Reading a nanobody interface on an HTH arsR-type domain protein

The target is an HTH arsR-type domain-containing protein, and the binder is a nanobody; residues are numbered sequentially along each chain.

Target sequence: MDSVELLLHPVRLRIVQTFLGDRTLTTSELSAELDDIPPGSLYRHVARMVDAEVLEIVAERRIRGTIERTYRLRLTAAQITPEQLATMSTEDHRRAFTAFVAGLLADFDRYLERDEIDYVRDGVGYRVAGMWLDDAEFIEFIEDLSRVVAPRLANGPAPGRVRRTVRTFHIPAGPDPTPEPPATDERE

Starting nanobody, the first current lead: DVQLVESGGGLVQPGGSLRLSCAASGDTSGILSMGWYRQAPGKQRELVATIRLSGRTEYADSVKGRFTISRDNAKNTVYLQMNSLRPEDTAVYYCNAYKLLRGWAAKDYWGQGTLVTVSS

Predicted starting complex, target first:
Amino acid sequence: MDSVELLLHPVRLRIVQTFLGDRTLTTSELSAELDDIPPGSLYRHVARMVDAEVLEIVAERRIRGTIERTYRLRLTAAQITPEQLATMSTEDHRRAFTAFVAGLLADFDRYLERDEIDYVRDGVGYRVAGMWLDDAEFIEFIEDLSRVVAPRLANGPAPGRVRRTVRTFHIPAGPDPTPEPPATDERE
Amino acid sequence: DVQLVESGGGLVQPGGSLRLSCAASGDTSGILSMGWYRQAPGKQRELVATIRLSGRTEYADSVKGRFTISRDNAKNTVYLQMNSLRPEDTAVYYCNAYKLLRGWAAKDYWGQGTLVTVSS
């Protein structure tokens, strides 16, 4: 199977997103987090991802005469390389972005169903930053952000920890930086 | 699946110079920084120098002014120019590459090492 085709399906993109952060999940746990996806469809996608070695089975146990499997993402196999990104069609990018947003919407809806919510303590924020960066400055920013985030992904569950999600999306905004035209009163 | 191959190690007299190189091959897209670490017998591996894709460099205090790291981004190759070598610089020198992966994860890749011996 073409790895780009496997990884660009909207449901499989959401499955990848759910496993990020070195999580291990059963299909039941995954279904609970992706409760807008019919379980039968979800199970078929998981099976395809295991066959393609994008997911791996890390545990099995017997439950009421059946086998419950626990899965983990094989992160190096789940990459969409810069070369692959460059060859993706506009429609492929729309599907990937839709899956990204759908995951965010589903997580927020689930969060809002909690019995008690303290938005400030929970760190809820709707933050946008516009930054003027050239290519070298942008790459430096990306490495800086990686060095802040990646060490924290090594944390596992522990008393007092809650899983917190952060999503990032980076695009140039608006037209290219335009040289400021001369200001003049006689333009009228 | 990044492979790192070091070269340029060897035996040198105190005060001498060596130039190490390390070529990255395989899936090198996403490598953000490369660098050199060293490990002397009985000691922990320690940072020597790093260089980012942007060109920003960092050096251990013990090598500042004597060592210079540089990078050829087109060849995915990093170099360490070591001048004014001292017996304390004797170690196995390891090349490192820091690669960004999906989900803000990252992975460090390591070469097999090249021995530098500074003896009088």
């Amino acid at each position: 199977m073409d790895s780009v085709e496997l990884l660009l399906h909207p449901v499989r993109l959401r499955i990848v997103q759910t496993f990020l952060g070195d999580r291990t999940l059963t299909t039941s746990e995954l279904s609970a987090e992706l409760d807008d996806i019919p379980p039968g469809s979800l199970y078929r996608h998981v099976a395809r991802m295991v066959d393609a070695e994008v997911l791996e089975i890390v545990a099995e146990r017997r439950i009421r005469g059946t086998i419950e499997r626990t899965y983990r993402l094989r992160l190096t196999a789940a990459q969409i390389t810069p070369e692959q990104l460059a060859t993706m069609s506009t429609e492929d990018h729309r599907r990937a972005f839709t899956a990204f947003v759908a995951g965010l919407l589903a997580d927020f809806d689930r969060y809002l169903e909690r019995d008690e919510i303290d938005y400030v303590r929970d760190g809820v924020g709707y933050r946008v930053a516009g930054m003027w960066l050239d290519d070298a400055e942008f790459i430096e920013f990306i490495e800086d952000l990686s060095r802040v985030v990646a060490p924290r992904l090594a944390n596992g569950p522990a008393p007092g920890r809650v899983r917190r999600t952060v999503r990032t999306f980076h695009i140039p905004a608006g037209p290219d930086p335009t040289p400021e035209p001369p200001a003049t009163d006689e333009r009228e | 699946d990044v492979q790192l191959v070091e070269s340029g190690g060897g035996l040198v007299q105190p005060g001498g110079s060596l130039r190490l190189s390390c070529a990255a091959s395989g899936d090198t897209s996403g490598i953000l920084s490369m660098g050199w670490y060293r490990q002397a017998p009985g000691k922990q591996r320690e940072l020597v120098a790093t260089i980012r894709l942007s060109g920003r460099t960092e050096y251990a205090d013990s090598v500042k002014g004597r060592f210079t790291i540089s990078r050829d981004n087109a060849k995915n190759t990093v170099y360490l120019q070591m001048n004014s070598l001292r017996p304390e610089d004797t170690a196995v020198y390891y090349c490192n590459a820091y690669k960004l992966l999906r989900g803000w994860a990252a992975k460090d890749y390591w070469g097999q090492g090249t021995l530098v011996t500074v003896s009088s």

Every structure and every effect described here is computed by a prediction model, not measured, and no experiment has confirmed any of it.

The first mutant combines L53→I in CDR2 with A105→S in CDR3. In the starting nanobody, L53 lies against target I139, while A105 only grazes target L75, A150 and L153. The mutant underperforms the current lead in silico, so the starting design stays. Both new residues keep their old contacts, but the binder's R52 loses its salt bridge with target E140. A likely factor is the polar hydroxyl of S105 beside three apolar target residues.

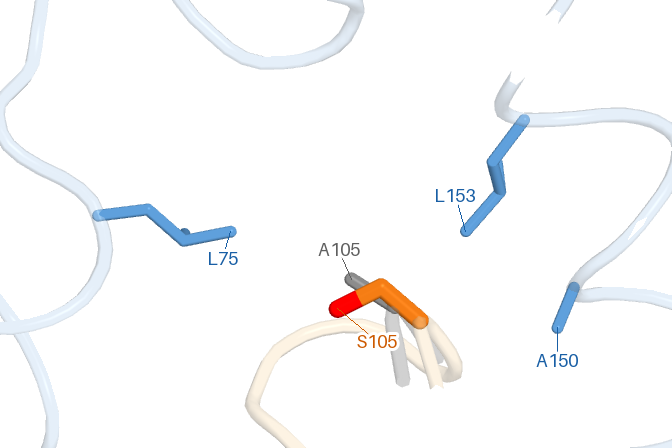
A105→S near target L75, A150 and L153, with the old side chain gray, the new one orange and the target's residues blue. Only one of the repeated predictions is pictured each time, with dashes for its possible hydrogen bonds; the text follows the consensus of the predictions, so the two can differ.

The next mutant, L32→D/S33→N/R52→S/L101→I, alters all three binding loops. L32 rests on target E143, S33 hydrogen-bonds to target E143 and R147, R52 forms salt bridges with target E140, E143 and D144, and L101 touches target L75 and Q79. Binding is predicted to be strongly impaired, and the lead is unchanged. The model no longer places the binder confidently. The charges offer a plausible reason: R52→S removes a positive one from an acidic patch, and L32→D adds a negative one near E143.

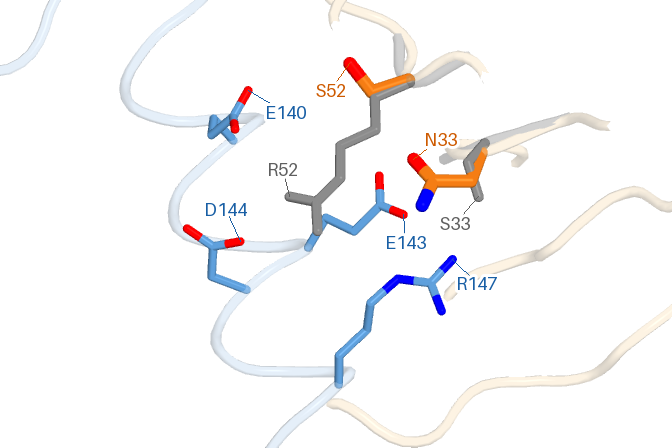
R52→S and S33→N, laid onto the earlier design's pose, near target E140, E143, D144 and R147.

K99→R/R102→A changes two CDR3 positions. K99 has no steady target contact. R102 lies against target V16, its side chain hydrogen-bonds to the backbone of A78, and its own backbone hydrogen-bonds to Q79. This mutant outperforms the current lead in silico and replaces it. A102 keeps only the backbone bond to Q79, while R99 makes slight contact with target T76 and Q79. Perhaps a small side chain suits this spot better than a bulky, charged one beside apolar V16.

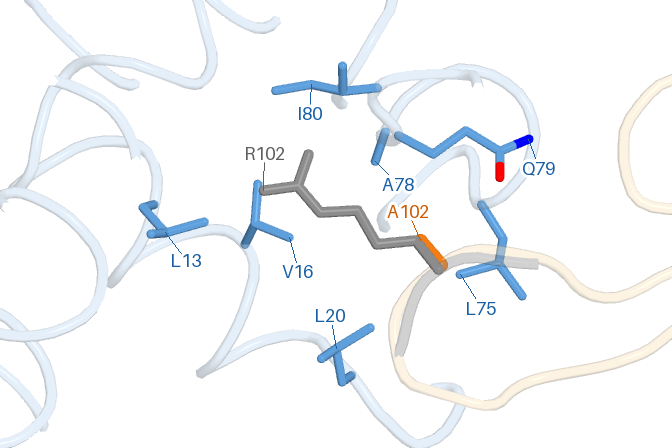
R102→A near target V16, L75, A78 and Q79.

S33→F/R56→I/Y98→R starts from that new lead. S33 hydrogen-bonds to target E143 and R147; R56, in CDR2, pairs its charge with target E140; Y98, in CDR3, lies against target E143, S146 and R147 and hydrogen-bonds to S146. The mutant falls far below the current lead in silico and is dropped. No reliable placement remains. Losing the positive charge of R56 opposite E140 probably contributes.

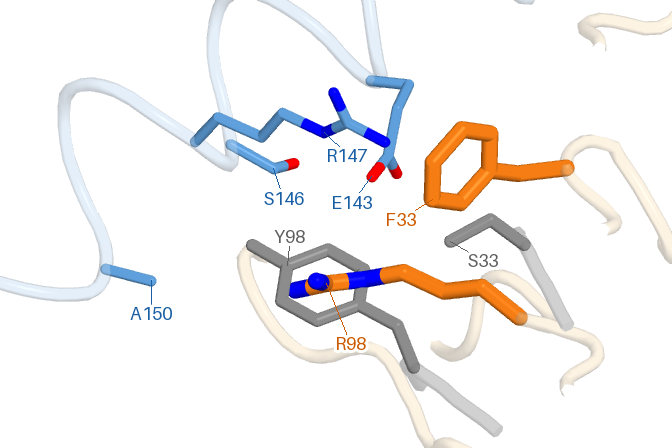
Y98→R and S33→F near target E143, S146, R147 and A150.

In S54→A/R99→I/L101→E, S54 gives up a hydrogen bond to target E140, R99 its slight contacts with T76 and Q79, and L101 its apolar contact with L75. Predicted binding is much worse, and the lead stands. The model finds no dependable position for the changed loops. One likely problem is E101, which brings a charge to a place where leucine met leucine.

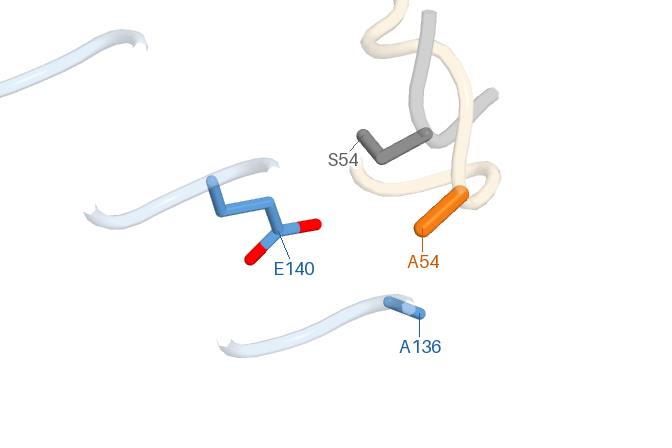
S54→A near target A136 and E140.

R99→I/A102→G/A105→G trims two CDR3 alanines to glycine and removes the charge at position 99. Beforehand, A102 holds target Q79 through its backbone, and A105 brushes L75, A150 and L153. The mutant is predicted to impair binding severely, so nothing is carried forward. Its pose is too uncertain to compare contacts. The loss of small apolar side chains may matter, but the three changes cannot be separated.

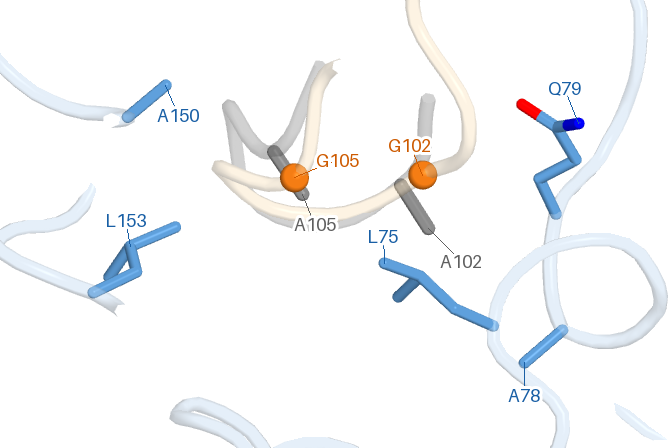
A102→G and A105→G, laid onto the earlier design's pose, near target L75, A78, Q79, A150 and L153.

Y98→L/A102→I keeps both positions apolar in character but changes their shape. Y98 contacts target E143, S146 and R147, with a hydrogen bond to S146; A102 has its backbone bond to Q79. In silico, this mutant underperforms by a wide margin, and the current lead remains. Its placement is unreliable. Leucine lacks both the aromatic ring and the hydroxyl of Y98, which may be part of the cost.

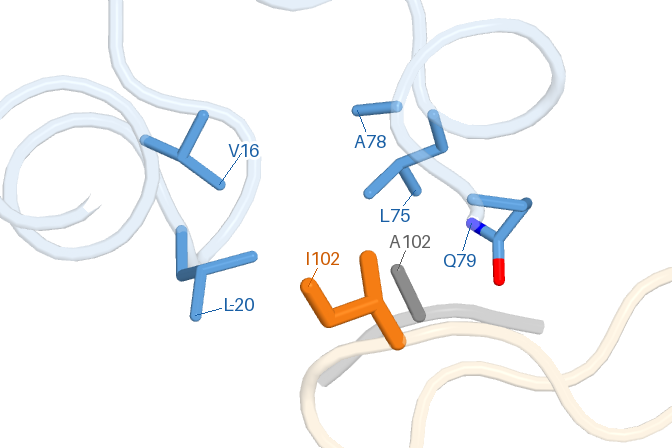
A102→I near target V16, L20, L75, A78 and Q79.

S33→H/R52→N/Y98→N/L101→S puts polar residues at four contact positions. S33 bonds to target E143 and R147, R52 now lies against E143 with a salt bridge to D144, Y98 covers E143, S146 and R147, and L101 meets L75. The predicted loss is large, and the lead does not change. Again no trustworthy pose emerges. Asparagine at position 52 has no positive charge to offer the acidic patch, a probable weakness.

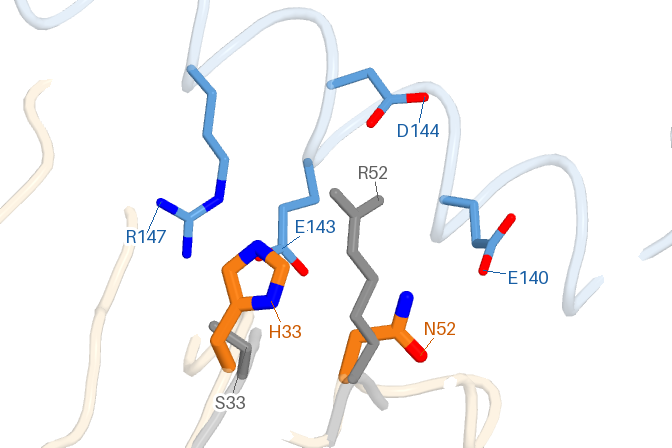
R52→N and S33→H, laid onto the earlier design's pose, near target E140, E143, D144 and R147.

L53→P/S54→A/R56→Y/L101→I concentrates on CDR2. There L53 lies against target I139, while S54 and R56 both engage E140, one by a hydrogen bond and the other by a salt bridge. L101 touches L75. The mutant is far weaker than the current lead by prediction, and is set aside. The modelled interface is not confident. Both polar links to E140 are removed by these substitutions, a reasonable explanation for at least part of the drop.

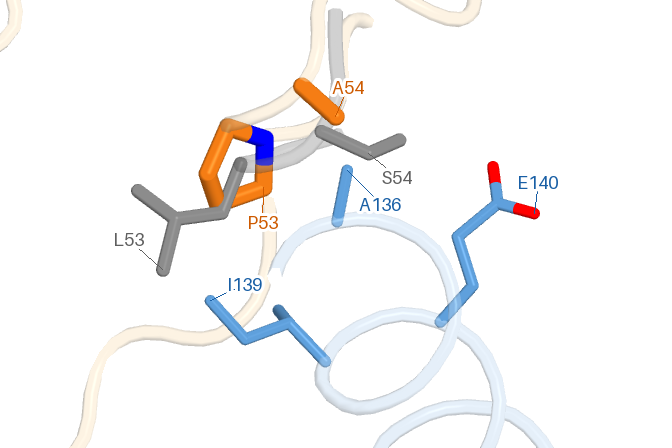
L53→P and S54→A, laid onto the earlier design's pose, near target A136, I139 and E140.

S33→T/Y98→F/W104→F/A105→L again mixes CDR1 and CDR3. S33 and Y98 have the contacts already described; W104 spreads over target I142, L145, S146, V149, T168 and H170 and hydrogen-bonds to T168; A105 only grazes its neighbors. The mutant is predicted to improve binding and becomes the current lead. The pose shifts. T33 hydrogen-bonds to E143 through both backbone and side chain, F98 keeps E143 and R147 but loses the bond to S146, and F104 keeps L145, V149 and T168. L105 now sits firmly against L75, T76 and Q79, and A102 reaches T81. The larger apolar side chain at position 105 is a likely gain, though not an isolated one.

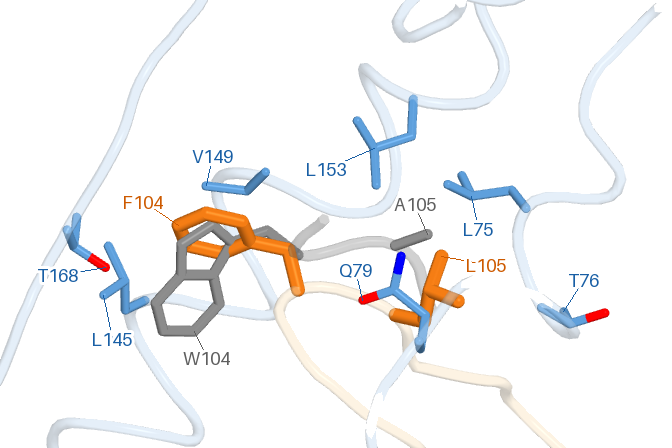
W104→F and A105→L near target L75, T76, Q79, L145, V149, L153 and T168.

L32→I/R52→D/R56→E/L101→F reverses two charges. In this lead, R52 lies against target E140 and pairs with E143 and D144, R56 pairs with E140, L32 rests on E143, and L101 only skims P82. Predicted binding collapses, and the lead is kept. The model cannot settle on a pose. Negative side chains facing acidic target residues should repel them, which fits the result.

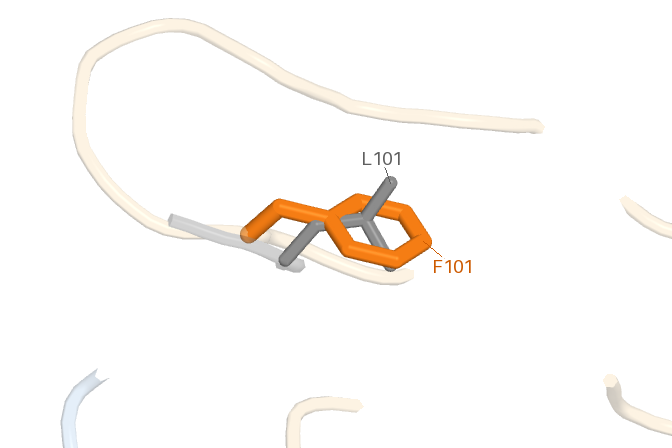
L101→F, laid onto the earlier design's pose, with no target residue close enough to be drawn.

R52→S/G103→L removes the same CDR2 charge without reversing it, and adds bulk at a glycine that lightly touches target Q79 and S146. This mutant underperforms the current lead heavily in silico and is not adopted. Confidence in the placement is lost. The missing salt bridges to E143 and D144 are a likely cause, although G103→L may contribute.

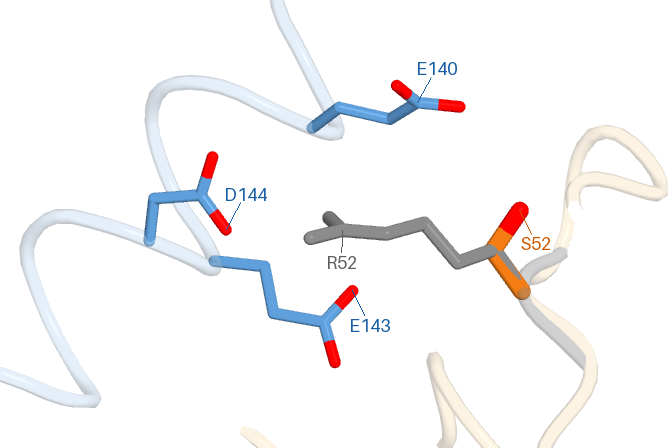
R52→S, laid onto the earlier design's pose, near target E140, E143 and D144.

L32→N/L101→E makes one CDR1 and one CDR3 position polar. L32 lies against target E143; L101 has only its slight contact with P82. The mutant is predicted to impair binding greatly, and the lead holds. This time the interface is still modelled: N32 touches I139 and E143 and hydrogen-bonds to E143, while E101 still skims P82. R52 exchanges its salt bridge with E143 for one with E140, and L105 loses Q79. These contacts do not explain so large a drop.

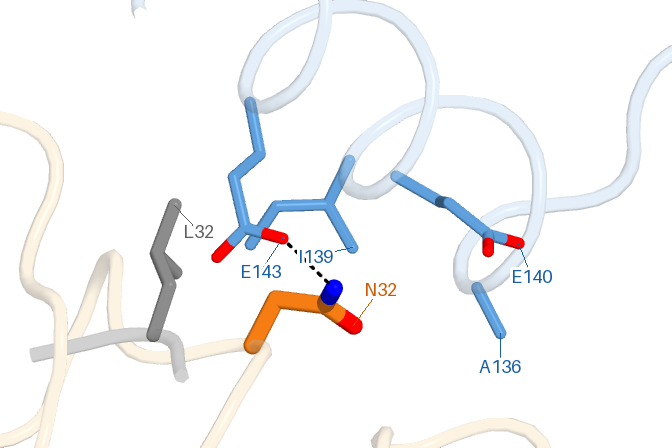
L32→N near target A136, I139, E140 and E143.

S54→K/F98→Y/K107→E changes a serine bonded to target E140, a phenylalanine against E143 and R147, and a lysine without steady target contact. It outperforms the current lead in silico and takes its place. K54 lies against A136 and I139, and Y98 regains the hydrogen bond to S146. S29 now hydrogen-bonds to E83, L53 meets I139 again, and T33 keeps only its side-chain bond to E143. A positive charge at position 54 plausibly suits this acidic surface. E107 still touches nothing, so its role is unclear.

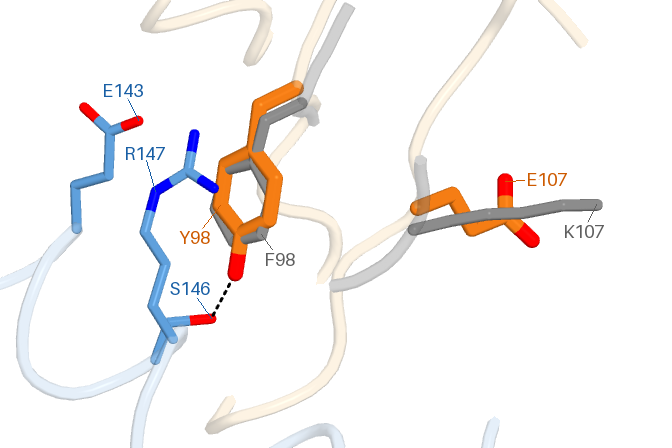
F98→Y and K107→E near target E143, S146 and R147.

L32→N/Y98→L/F104→L alters three contact residues of the new lead: L32 on target E143, Y98 on E143, R147 and S146, and F104 on L145, V149 and T168. Predicted binding is far poorer, and the lead survives. No firm pose is found. Two aromatic rings disappear together, a likely but unseparated cause.

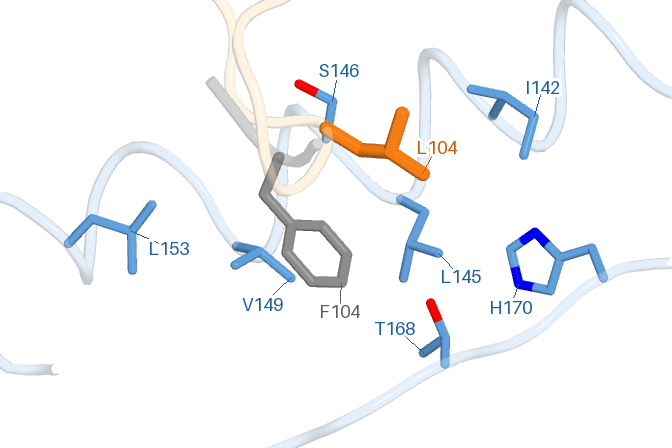
F104→L, laid onto the earlier design's pose, near target I142, L145, S146, V149, L153, T168 and H170.

T33→S/K54→S/A102→G/F104→W restores three starting residues and places glycine at 102, where alanine lies against target Q79 and T81. The mutant ranks far below the current lead in silico and is rejected. S33 bonds to E143 and R147, and W104 covers L145, S146, V149 and T168, yet S54 and G102 make only faint contacts and R52 loses its salt bridge with E143. The weakened contacts at 54 and 102 may outweigh the gains.

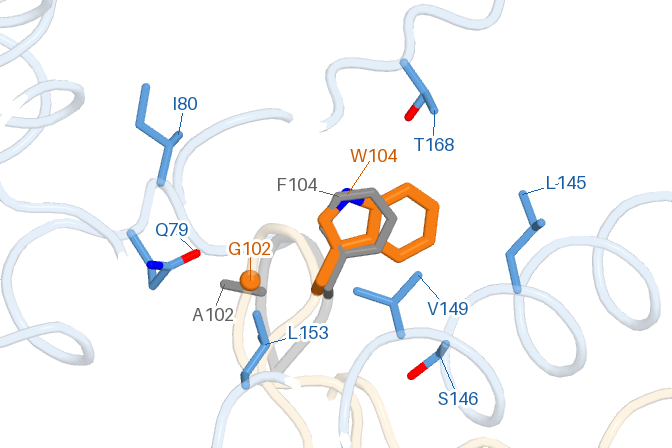
F104→W and A102→G near target Q79, I80, L145, S146, V149, L153 and T168.

S29→Y/F104→Q replaces a CDR1 serine that hydrogen-bonds to target E83 and the CDR3 phenylalanine set against L145, V149 and T168. A large loss of binding is predicted, and the lead stays. The pose cannot be trusted. Polar glutamine is probably a poor substitute for an aromatic ring beside L145 and V149.

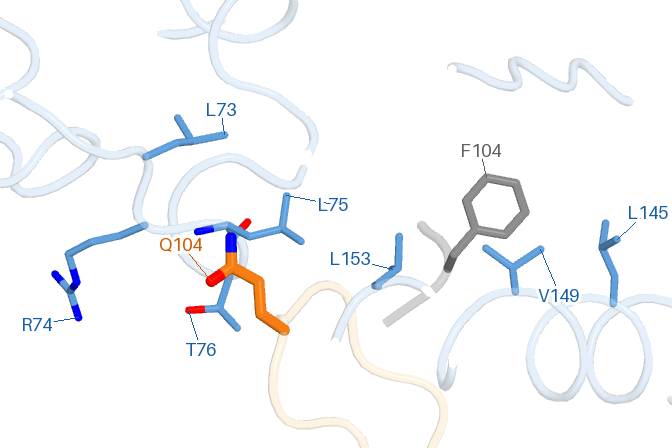
F104→Q, laid onto the earlier design's pose, near target L75, T76, L145, V149 and L153.

R56→T/Y98→R/L101→Q/L105→F removes the charge paired with target E140, the tyrosine at S146, the leucine skimming T81 and P82, and the leucine against L75, T76 and Q79. The mutant underperforms very markedly in silico, leaving the lead intact. The model offers no secure placement. Loss of the R56 charge again fits, but four changes came together.

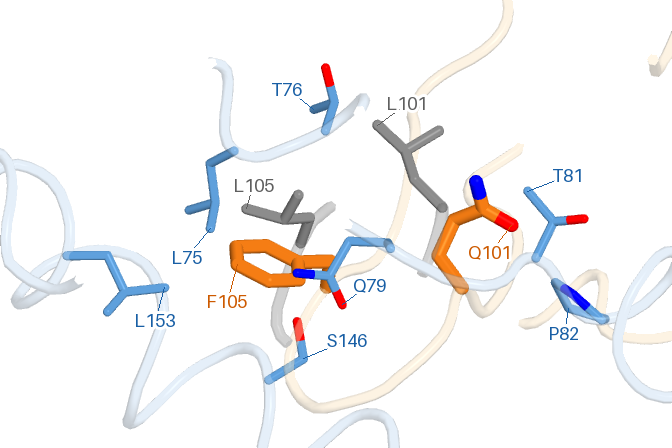
L105→F and L101→Q near target L75, T76, Q79, T81, P82, S146 and L153.

The best design overall is therefore the S54→K/F98→Y/K107→E mutant, predicted to bind far better than the starting nanobody. It also carries T33, R99, A102, F104 and L105 from earlier leads.

Final nanobody: DVQLVESGGGLVQPGGSLRLSCAASGDTSGILTMGWYRQAPGKQRELVATIRLKGRTEYADSVKGRFTISRDNAKNTVYLQMNSLRPEDTAVYYCNAYRLLAGFLAEDYWGQGTLVTVSS

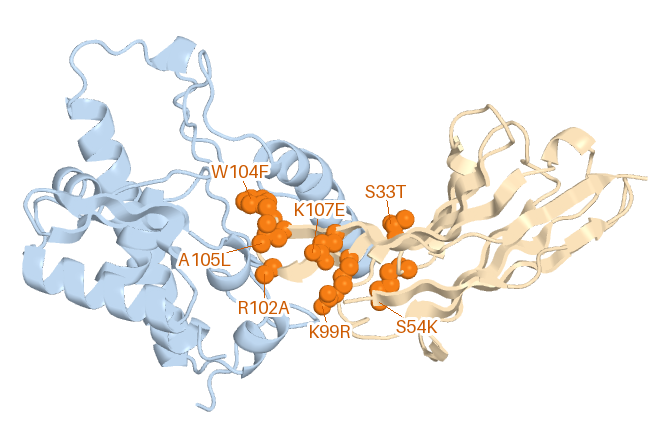
The whole final complex, target pale blue and binder pale orange, with side chains that differ from the start as orange spheres.

The predictions favor a binder that answers this target's acidic helix with positive charge. R52 faces E140, E143 and D144, and R56 faces E140; every mutant that neutralizes or reverses either charge fares much worse, though always alongside other changes. K54 appears to suit the same region. Position 98 favors an aromatic ring, with tyrosine adding a bond to S146; leucine, asparagine and arginine all appear in poor mutants. Position 104 needs an aromatic side chain against L145 and V149, and phenylalanine serves in the best design. Position 105 favors leucine, whereas serine, glycine and phenylalanine appear in weaker mutants. Position 102 seems to want alanine, neither glycine nor isoleucine. A small hydroxyl residue at 33 can bond to E143. Leucines 32, 53 and 101 are best left alone, even though L101 makes little contact in the final design. Above all, avoid negative charge facing the acidic helix and polar side chains at the apolar contacts. No change was tested alone, so each of these lessons remains an inference.